Editing a minibinder against a DUF4760 domain-containing protein

The target is a DUF4760 domain-containing protein from Pasteurellaceae.

Target sequence: MFSAVFAFYAINISYRTWRNDKYLTYIQRLNDTHEQAFKQLNKILPYLKDTQYHNIADVPYKLSLDETKNTLNFEKYKNLLREYERFKSPYPYHHKLIKLLTHLEETYNNLGLYLLCCIKTDKNGVWEIVEDKYKQKADKSIKRLLKLEHCFSKTREKILSHLYQQIHKI

Starting binder sequence: SEELEDELLEEYASLLKKTGGKASPKEIVRLIRKYVEKLRENGDPDVEEIRRVLKRMTLLAKYEFGMDANVFSLLFVQ

Predicted complex (target, then binder):
């Protein structure tokens, strides 16, 4: 008589445990992937946010202190976000994050290219600006990079909040 | 400049062979900066020419040495 009731509760508990484990695993993978992918960018962001002086010639020096083989590569991050669509989540922001990662990567690469064109190292290893037109393009790229990072951070917070809400559903 | 582009690609291929595909980012960026300096000596560098050449370097590493090494991501290395 009560065995059917216990079977129902056992099935329901097993489903919730399985669902919560899937969401927790995805959150952990998302955070780990984010930390690895943003390692290099996170080192320059505080410097780029200094609105009083953009000493653009120091950006390569600030990054040169980290000679890791980790470069800015968002492909693994984008693939993880695409994999999440398999859960058929109704939350629409995964495509927005993928687009923002693409724009972040493009803007970061353009900044690197414009810096390469506008900065020269003298014999003493001191960086100097040699091309004002590419400095202007680099400055625009910095502003765009900061805007894209802010939008990405806000969108990511919404996805994480949504994922945690799924875990706490009863 | 085709001559300078070919010189960079040859130096990069030589570096990859010498290091067994384990060239440091610092060494790779040094070659790129040398190329850009030579372009400056011959006139105003063309960003789109440099972009195309860096794409060729990335493809060279991929197809001849089996490396997924996006050269653009290295440009911040000193």
């Amino acid at each position: 008589m009560f065995s059917a009731v216990f079977a129902f509760y056992a099935i329901n508990i097993s489903y919730r445990t399985w669902r919560n484990d899937k969401y927790l695993t995805y959150i952990q993978r998302l955070n780990d992937t984010h930390e690895q992918a943003f390692k290099q960018l996170n080192k320059i962001l505080p410097y780029l946010k200094d609105t009083q002086y953009h000493n653009i010639a120091d950006v390569p020096y600030k990054l040169s202190l980290d000679e890791t083989k980790n470069t800015l590569n968002f492909e693994k991050y984008k693939n993880l976000l695409r994999e999440y669509e398999r859960f058929k989540s109704p939350y629409p922001y995964h495509h927005k994050l993928i687009k923002l990662l693409t724009h972040l990567e493009e803007t970061y690469n353009n900044l690197g290219l414009y810096l390469l064109c506008c900065i020269k190292t003298d014999k003493n290893g001191v960086w100097e600006i040699v091309e004002d037109k590419y400095k202007q393009k680099a400055d625009k790229s910095i502003k765009r990079l900061l805007k894209l990072e802010h939008c990405f951070s806000k969108t990511r917070e919404k996805i994480l909040s949504h994922l945690y809400q799924q875990i706490h559903k009863i | 400049s085709e001559e300078l582009e070919d010189e960079l690609l040859e130096e990069y291929a030589s570096l990859l062979k010498k290091t067994g595909g384990k060239a440091s980012p610092k060494e790779i960026v040094r070659l790129i900066r040398k190329y850009v300096e030579k372009l400056r000596e011959n006139g105003d560098p063309d960003v789109e020419e440099i972009r195309r050449v860096l794409k060729r370097m990335t493809l060279l590493a991929k197809y001849e040495f089996g490396m997924d090494a996006n050269v653009f991501s290295l440009l911040f290395v000193q």

All structures and binding effects described here are computed predictions, not measurements.

1. The binder edits P45V and Q78M are predicted to strengthen binding over the starting design. V45 meets target C117, and the backbone hydrogen bond to target Y134 passes from binder position 45 to V47. M78 stays against target S64 and W127 but gives up Y61 and the hydrogen bond to S64. Better nonpolar contact may outweigh these losses and others at binder E37 and R40. Both edits carry forward into the reference, the best design so far.

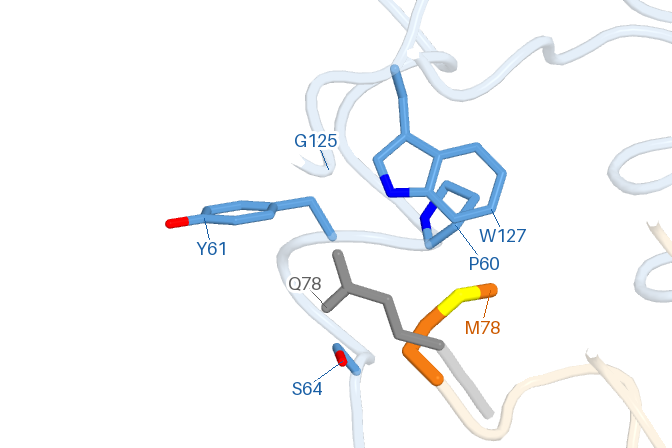
Q78M near target Y61, S64 and W127, with the old side chain gray, the new one orange and target residues blue. Throughout, dashed lines are the polar contacts of just the one model drawn; some don't hold up in repeat predictions, and the text doesn't count them.

2. With V36W, F72L, L75I and V77R, the variant is far less likely to bind, by the model, and the reference stays. No reliable complex emerges. Binder V36 normally rests against target L116, and binder L75 against target G112 and L113, so a bulky tryptophan or differently branched isoleucine may fit that helix poorly.

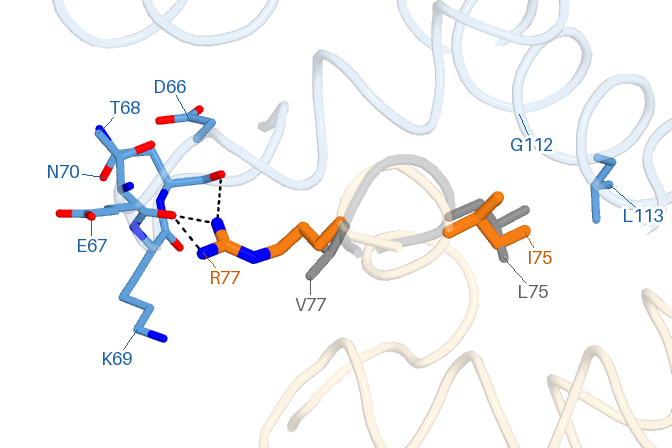
L75I and V77R, with target D66 through N70, G112 and L113.

3. K26R and I50V leave predicted binding about the same and are not kept. In the binder's second helix, R26 gains a salt bridge to target E67 and a hydrogen bond to the target S64 backbone. In the third, V50 retains target L113 and adds C117. Extra contacts alone do not guarantee a gain.

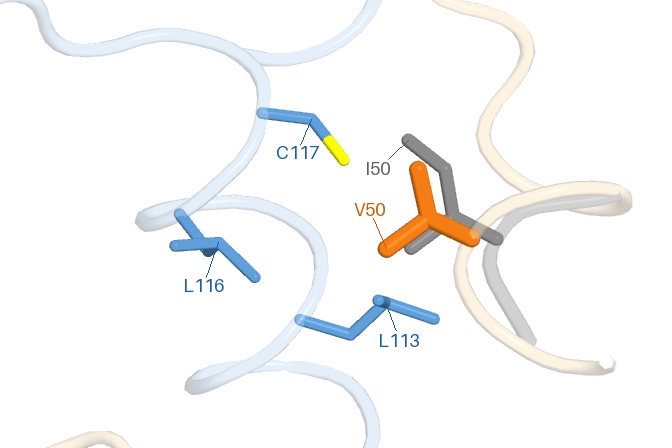
I50V beside target L113, L116 and C117.

4. R51M and F76Y are predicted to weaken binding greatly and are dropped. M51 still touches target L113 but loses arginine's hydrogen bond to N110. Y76 hydrogen-bonds to the backbone of target Y108 and G112, yet loses phenylalanine's contacts with I44 and L115. A hydroxyl may be costly in this largely nonpolar pocket, although the lost N110 bond could also be responsible.

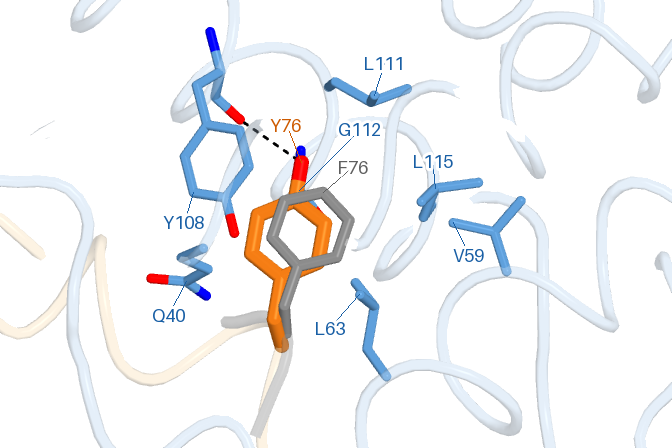
F76Y among target L63, Y108, L111, G112 and L115.

5. S24T, K26R, D44E and V77H make the variant more likely to bind, by the model, and it becomes the reference. R26 pairs with the oppositely charged target E67, and H77 reaches target K69, where neither old residue held a steady contact. Binder M78 also gains target P60, L115 and L116. T24 and E44 make no lasting contact. Since K26R brought no gain alongside I50V, a better-seated binder tail is a plausible explanation.

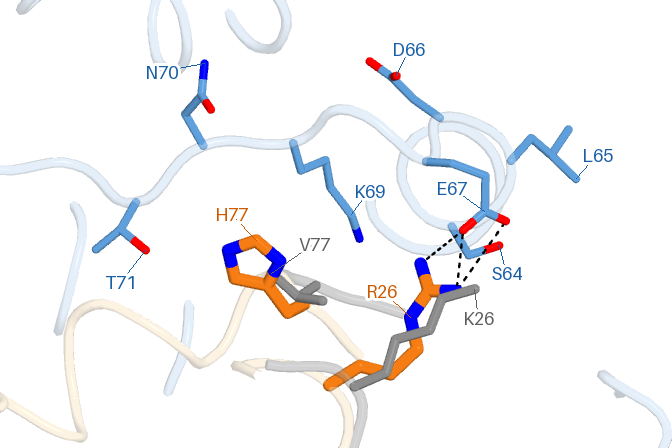
K26R and V77H near target S64, E67 and K69.

6. L31V and I50V produce little change in predicted binding, so the reference stands. Binder position 31 has no stable target contact with either side chain. V50 again adds target C117 to L113, suggesting that this site accepts either branched residue.

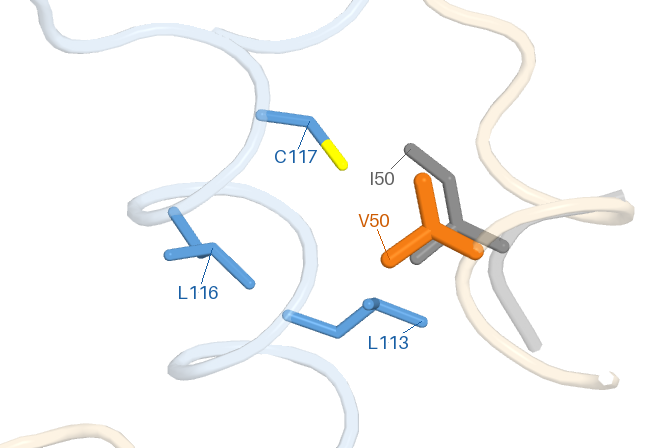
I50V with target L113, L116 and C117.

7. R40A, F72M, L74I and L75F are predicted to weaken binding sharply and are discarded. The model cannot place this binder with confidence. Alanine cannot reproduce R40's hydrogen bond to the target C117 backbone or its reach to V130, and F75 may crowd target G112. The edits' separate effects are unknown.

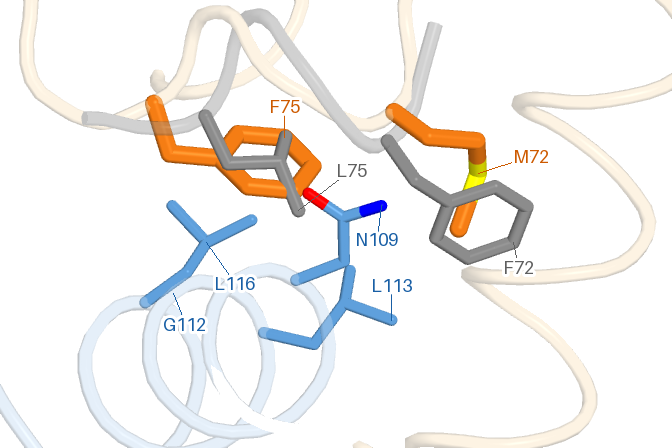
L75F and F72M near target N109, G112, L113 and L116.

8. The variant carrying R51T, F72W, S73T and F76Y is much less likely to bind, by the model, and is set aside. T51 loses the hydrogen bond to target N110 and only grazes L113. W72 shifts from target N109 to L113, T73 settles against target T71, and Y76 again bonds to the target backbone. As in variant 4, losing R51 coincides with gaining Y76, so both remain suspects.

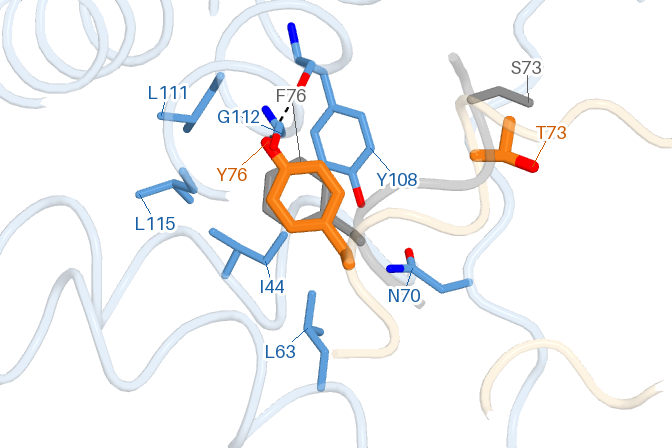
F76Y and S73T with target I44, L63, N70, Y108 and G112.

9. E37Y, R40Y, R51Q and L75E are predicted to weaken binding severely, and none is retained. The bound arrangement is uncertain. Both replaced arginines donated hydrogen bonds to the target, and E75 would put a charge where leucine covered target G112 and L113, probably an unfavorable place to shed water.

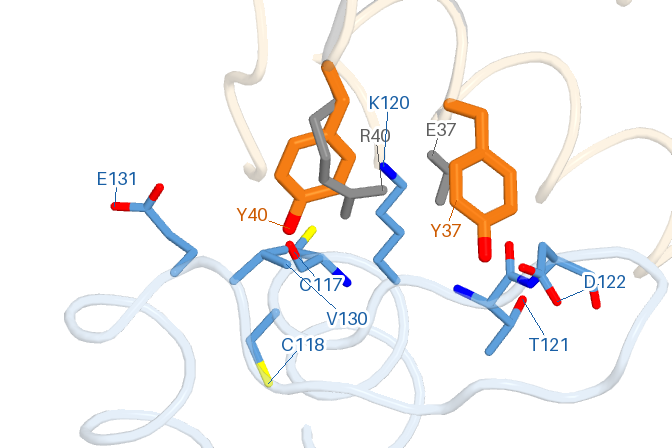
R40Y and E37Y overlaid on the earlier design's pose, near target C117, K120, T121 and V130.

10. With I32A and L59A, predicted binding is essentially unchanged, and the reference stays. A32 keeps only a faint contact with target L116, while position 59 has no steady contact either way. Binder R33 now touches target L116, perhaps making up for the shortened side chain.

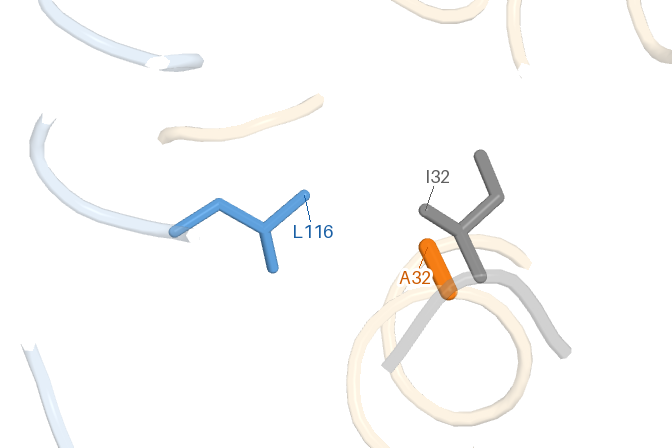
I32A beside target L116.

11. R40L, V45Y, F72W and F76M make binding far less likely, by the model, and are not adopted. No dependable complex is available to explain this. Leucine cannot supply R40's hydrogen bond to target C117, and tyrosine may be too large where binder V45 lay against target C117 and Y134.

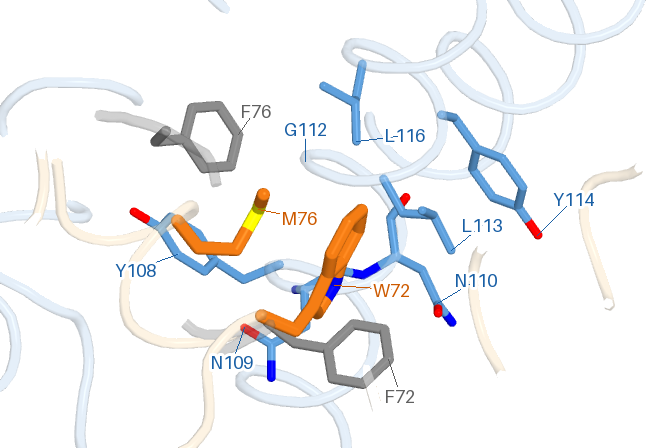
F76M and F72W overlaid on the earlier design's pose, near target Y108, N109, G112 and L113.

12. F76L and H77Q are predicted to leave binding about level and are not carried forward. L76 keeps target Y108, L111 and G112 but loses I44, L63 and L115. Q77 trades target K69 for a hydrogen bond to the N70 backbone, and binder L75 gains target L116. The pocket seems to accept a smaller nonpolar residue, at least with these adjustments.

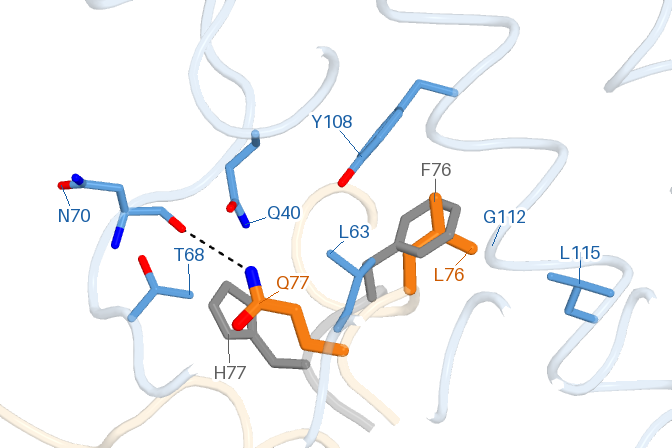
F76L and H77Q near target L63, N70, Y108, G112 and L115.

13. E37K, R40I, S73F and F76Y are predicted to weaken binding greatly, so the reference holds. The binder finds no convincing placement. Removing R40 and adding a hydroxyl at position 76 are both possible causes, as is a large ring where the small binder S73 skimmed target T71, L72, Y108 and N109.

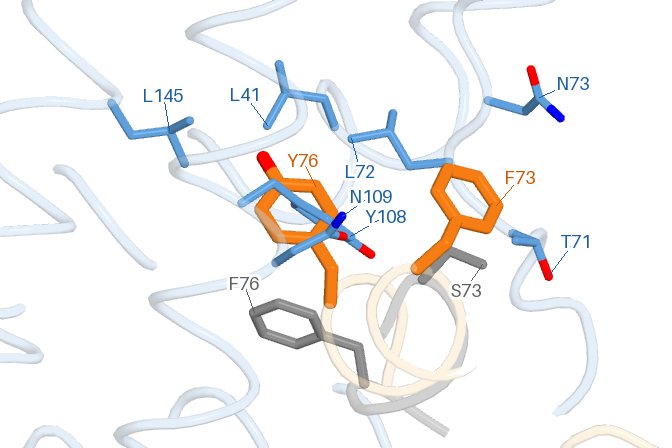
F76Y and S73F overlaid on the earlier design's pose, near target T71, L72, Y108 and N109.

14. Combining R33G, R40Q, L75V and F76L leaves the variant much less likely to bind, by the model, and it is dropped. Its position on the target is unresolved. F76L was tolerated in variant 12, which points toward the other edits. They replace the arginines that bonded to target T121 and C117 and shorten the side chain covering G112 and L113. Glycine may also loosen the binder's second helix.

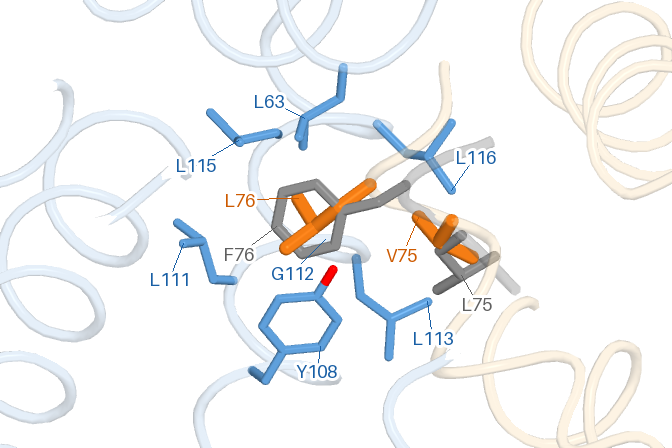
F76L and L75V among target L63, Y108, G112, L113 and L116.

15. F72L and F76M have little effect on predicted binding and are not kept. L72, in the binder's fourth helix, holds target N109 and adds L113. M76 loses target I44 and L111 but retains L63, Y108, G112 and L115, while binder H77 gains a hydrogen bond to target T71. Neither edited position appears to require an aromatic ring.

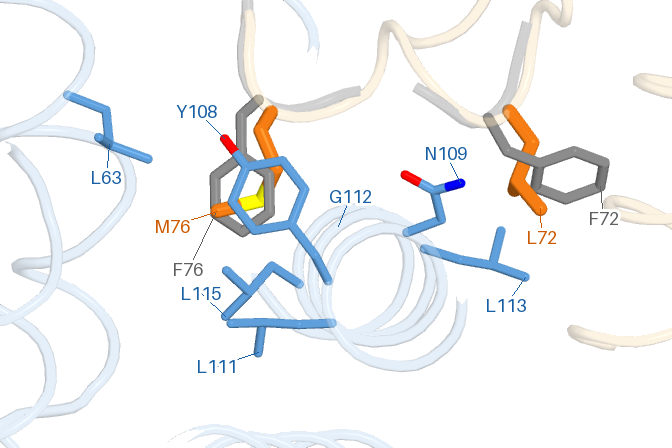
F76M and F72L with target L63, Y108, N109, L113 and L115.

16. P25L and E37Y are predicted to weaken binding markedly and are discarded. Binder P25 only brushed target T71, as binder E37 did target I119 through T121, and neither replacement holds a contact. Elsewhere, binder I32, R33 and M78 lose target L116, T121 and P60, respectively, while binder R40 gains a bond to the target L116 backbone. The second helix may have shifted, but the contacts do not fully explain so large a loss.

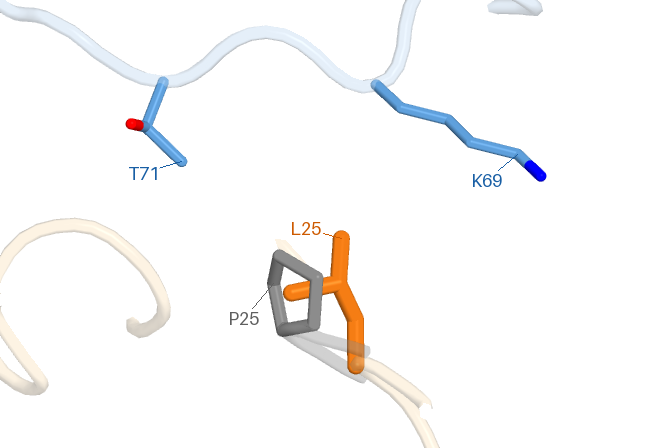
P25L near target K69 and T71.

17. With S73T and H77L, the variant is less likely to bind, by the model, and the reference is retained. T73 sits more firmly against target T71 and L72, but L77 leaves target K69 and scarcely reaches S64. Leucine may suit this polar target loop less well than histidine or glutamine, though a cost from T73 cannot be excluded.

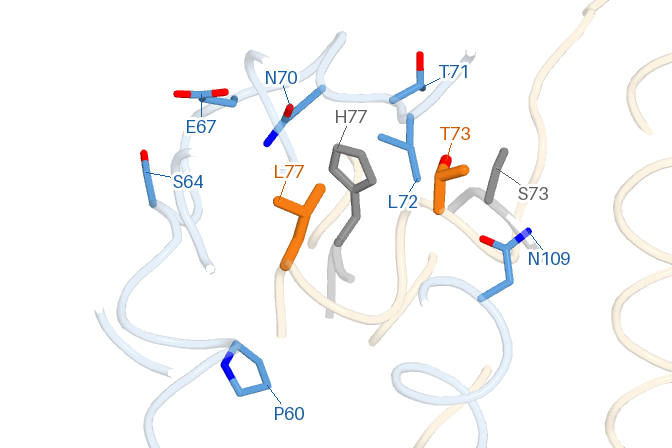
S73T and H77L near target S64, N70, T71 and L72.

18. R26A, I32Y, S73D and H77D are predicted to weaken binding greatly and are not adopted. The model gives no trustworthy complex. A26 cannot form the salt bridge to target E67, D77 may be repelled by the acidic residues of that same loop, and Y32 may crowd target L116.

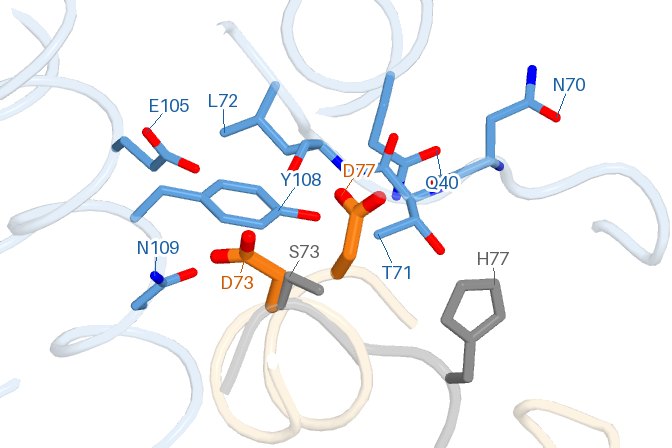
H77D and S73D overlaid on the earlier design's pose, near target N70, T71, L72, E105 and N109.

The best design overall is variant 5, which carries S24T, K26R, D44E, P45V, V77H and Q78M and is predicted to bind more strongly than the start.

Final binder sequence: SEELEDELLEEYASLLKKTGGKATPREIVRLIRKYVEKLRENGEVDVEEIRRVLKRMTLLAKYEFGMDANVFSLLFHM

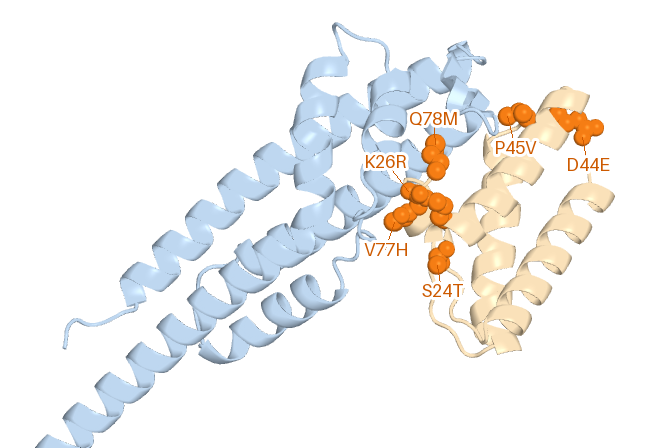
The final complex, with the target pale blue, the binder pale orange and side chains that differ from the start as orange spheres.

The predictions favor nonpolar coverage of the target helix from Y108 to C117, supplied by binder I32, V36, V45, V47, I50, F72, L75, F76 and M78. Position 76 suits phenylalanine, with leucine or methionine tolerated in paired edits, and smaller residues also pass at 32, 50 and 72. Leucine is best kept at 75, since every variant replacing it fares far worse.

Around this core, the predictions favor arginines at binder 40 and 51, which hydrogen-bond to the target C117 backbone and to N110. Binder R33 and R26 add links to target T121 and E67, though their individual value is less clear. At binder 77, polar histidine or glutamine appears to suit the target loop around K69 and N70.

The predictions argue against replacing binder R40, R51 or L75, placing tyrosine at 76, or altering E37 or S73. Those changes always came with other edits, so each warning rests on a recurring pattern and not on an isolated effect.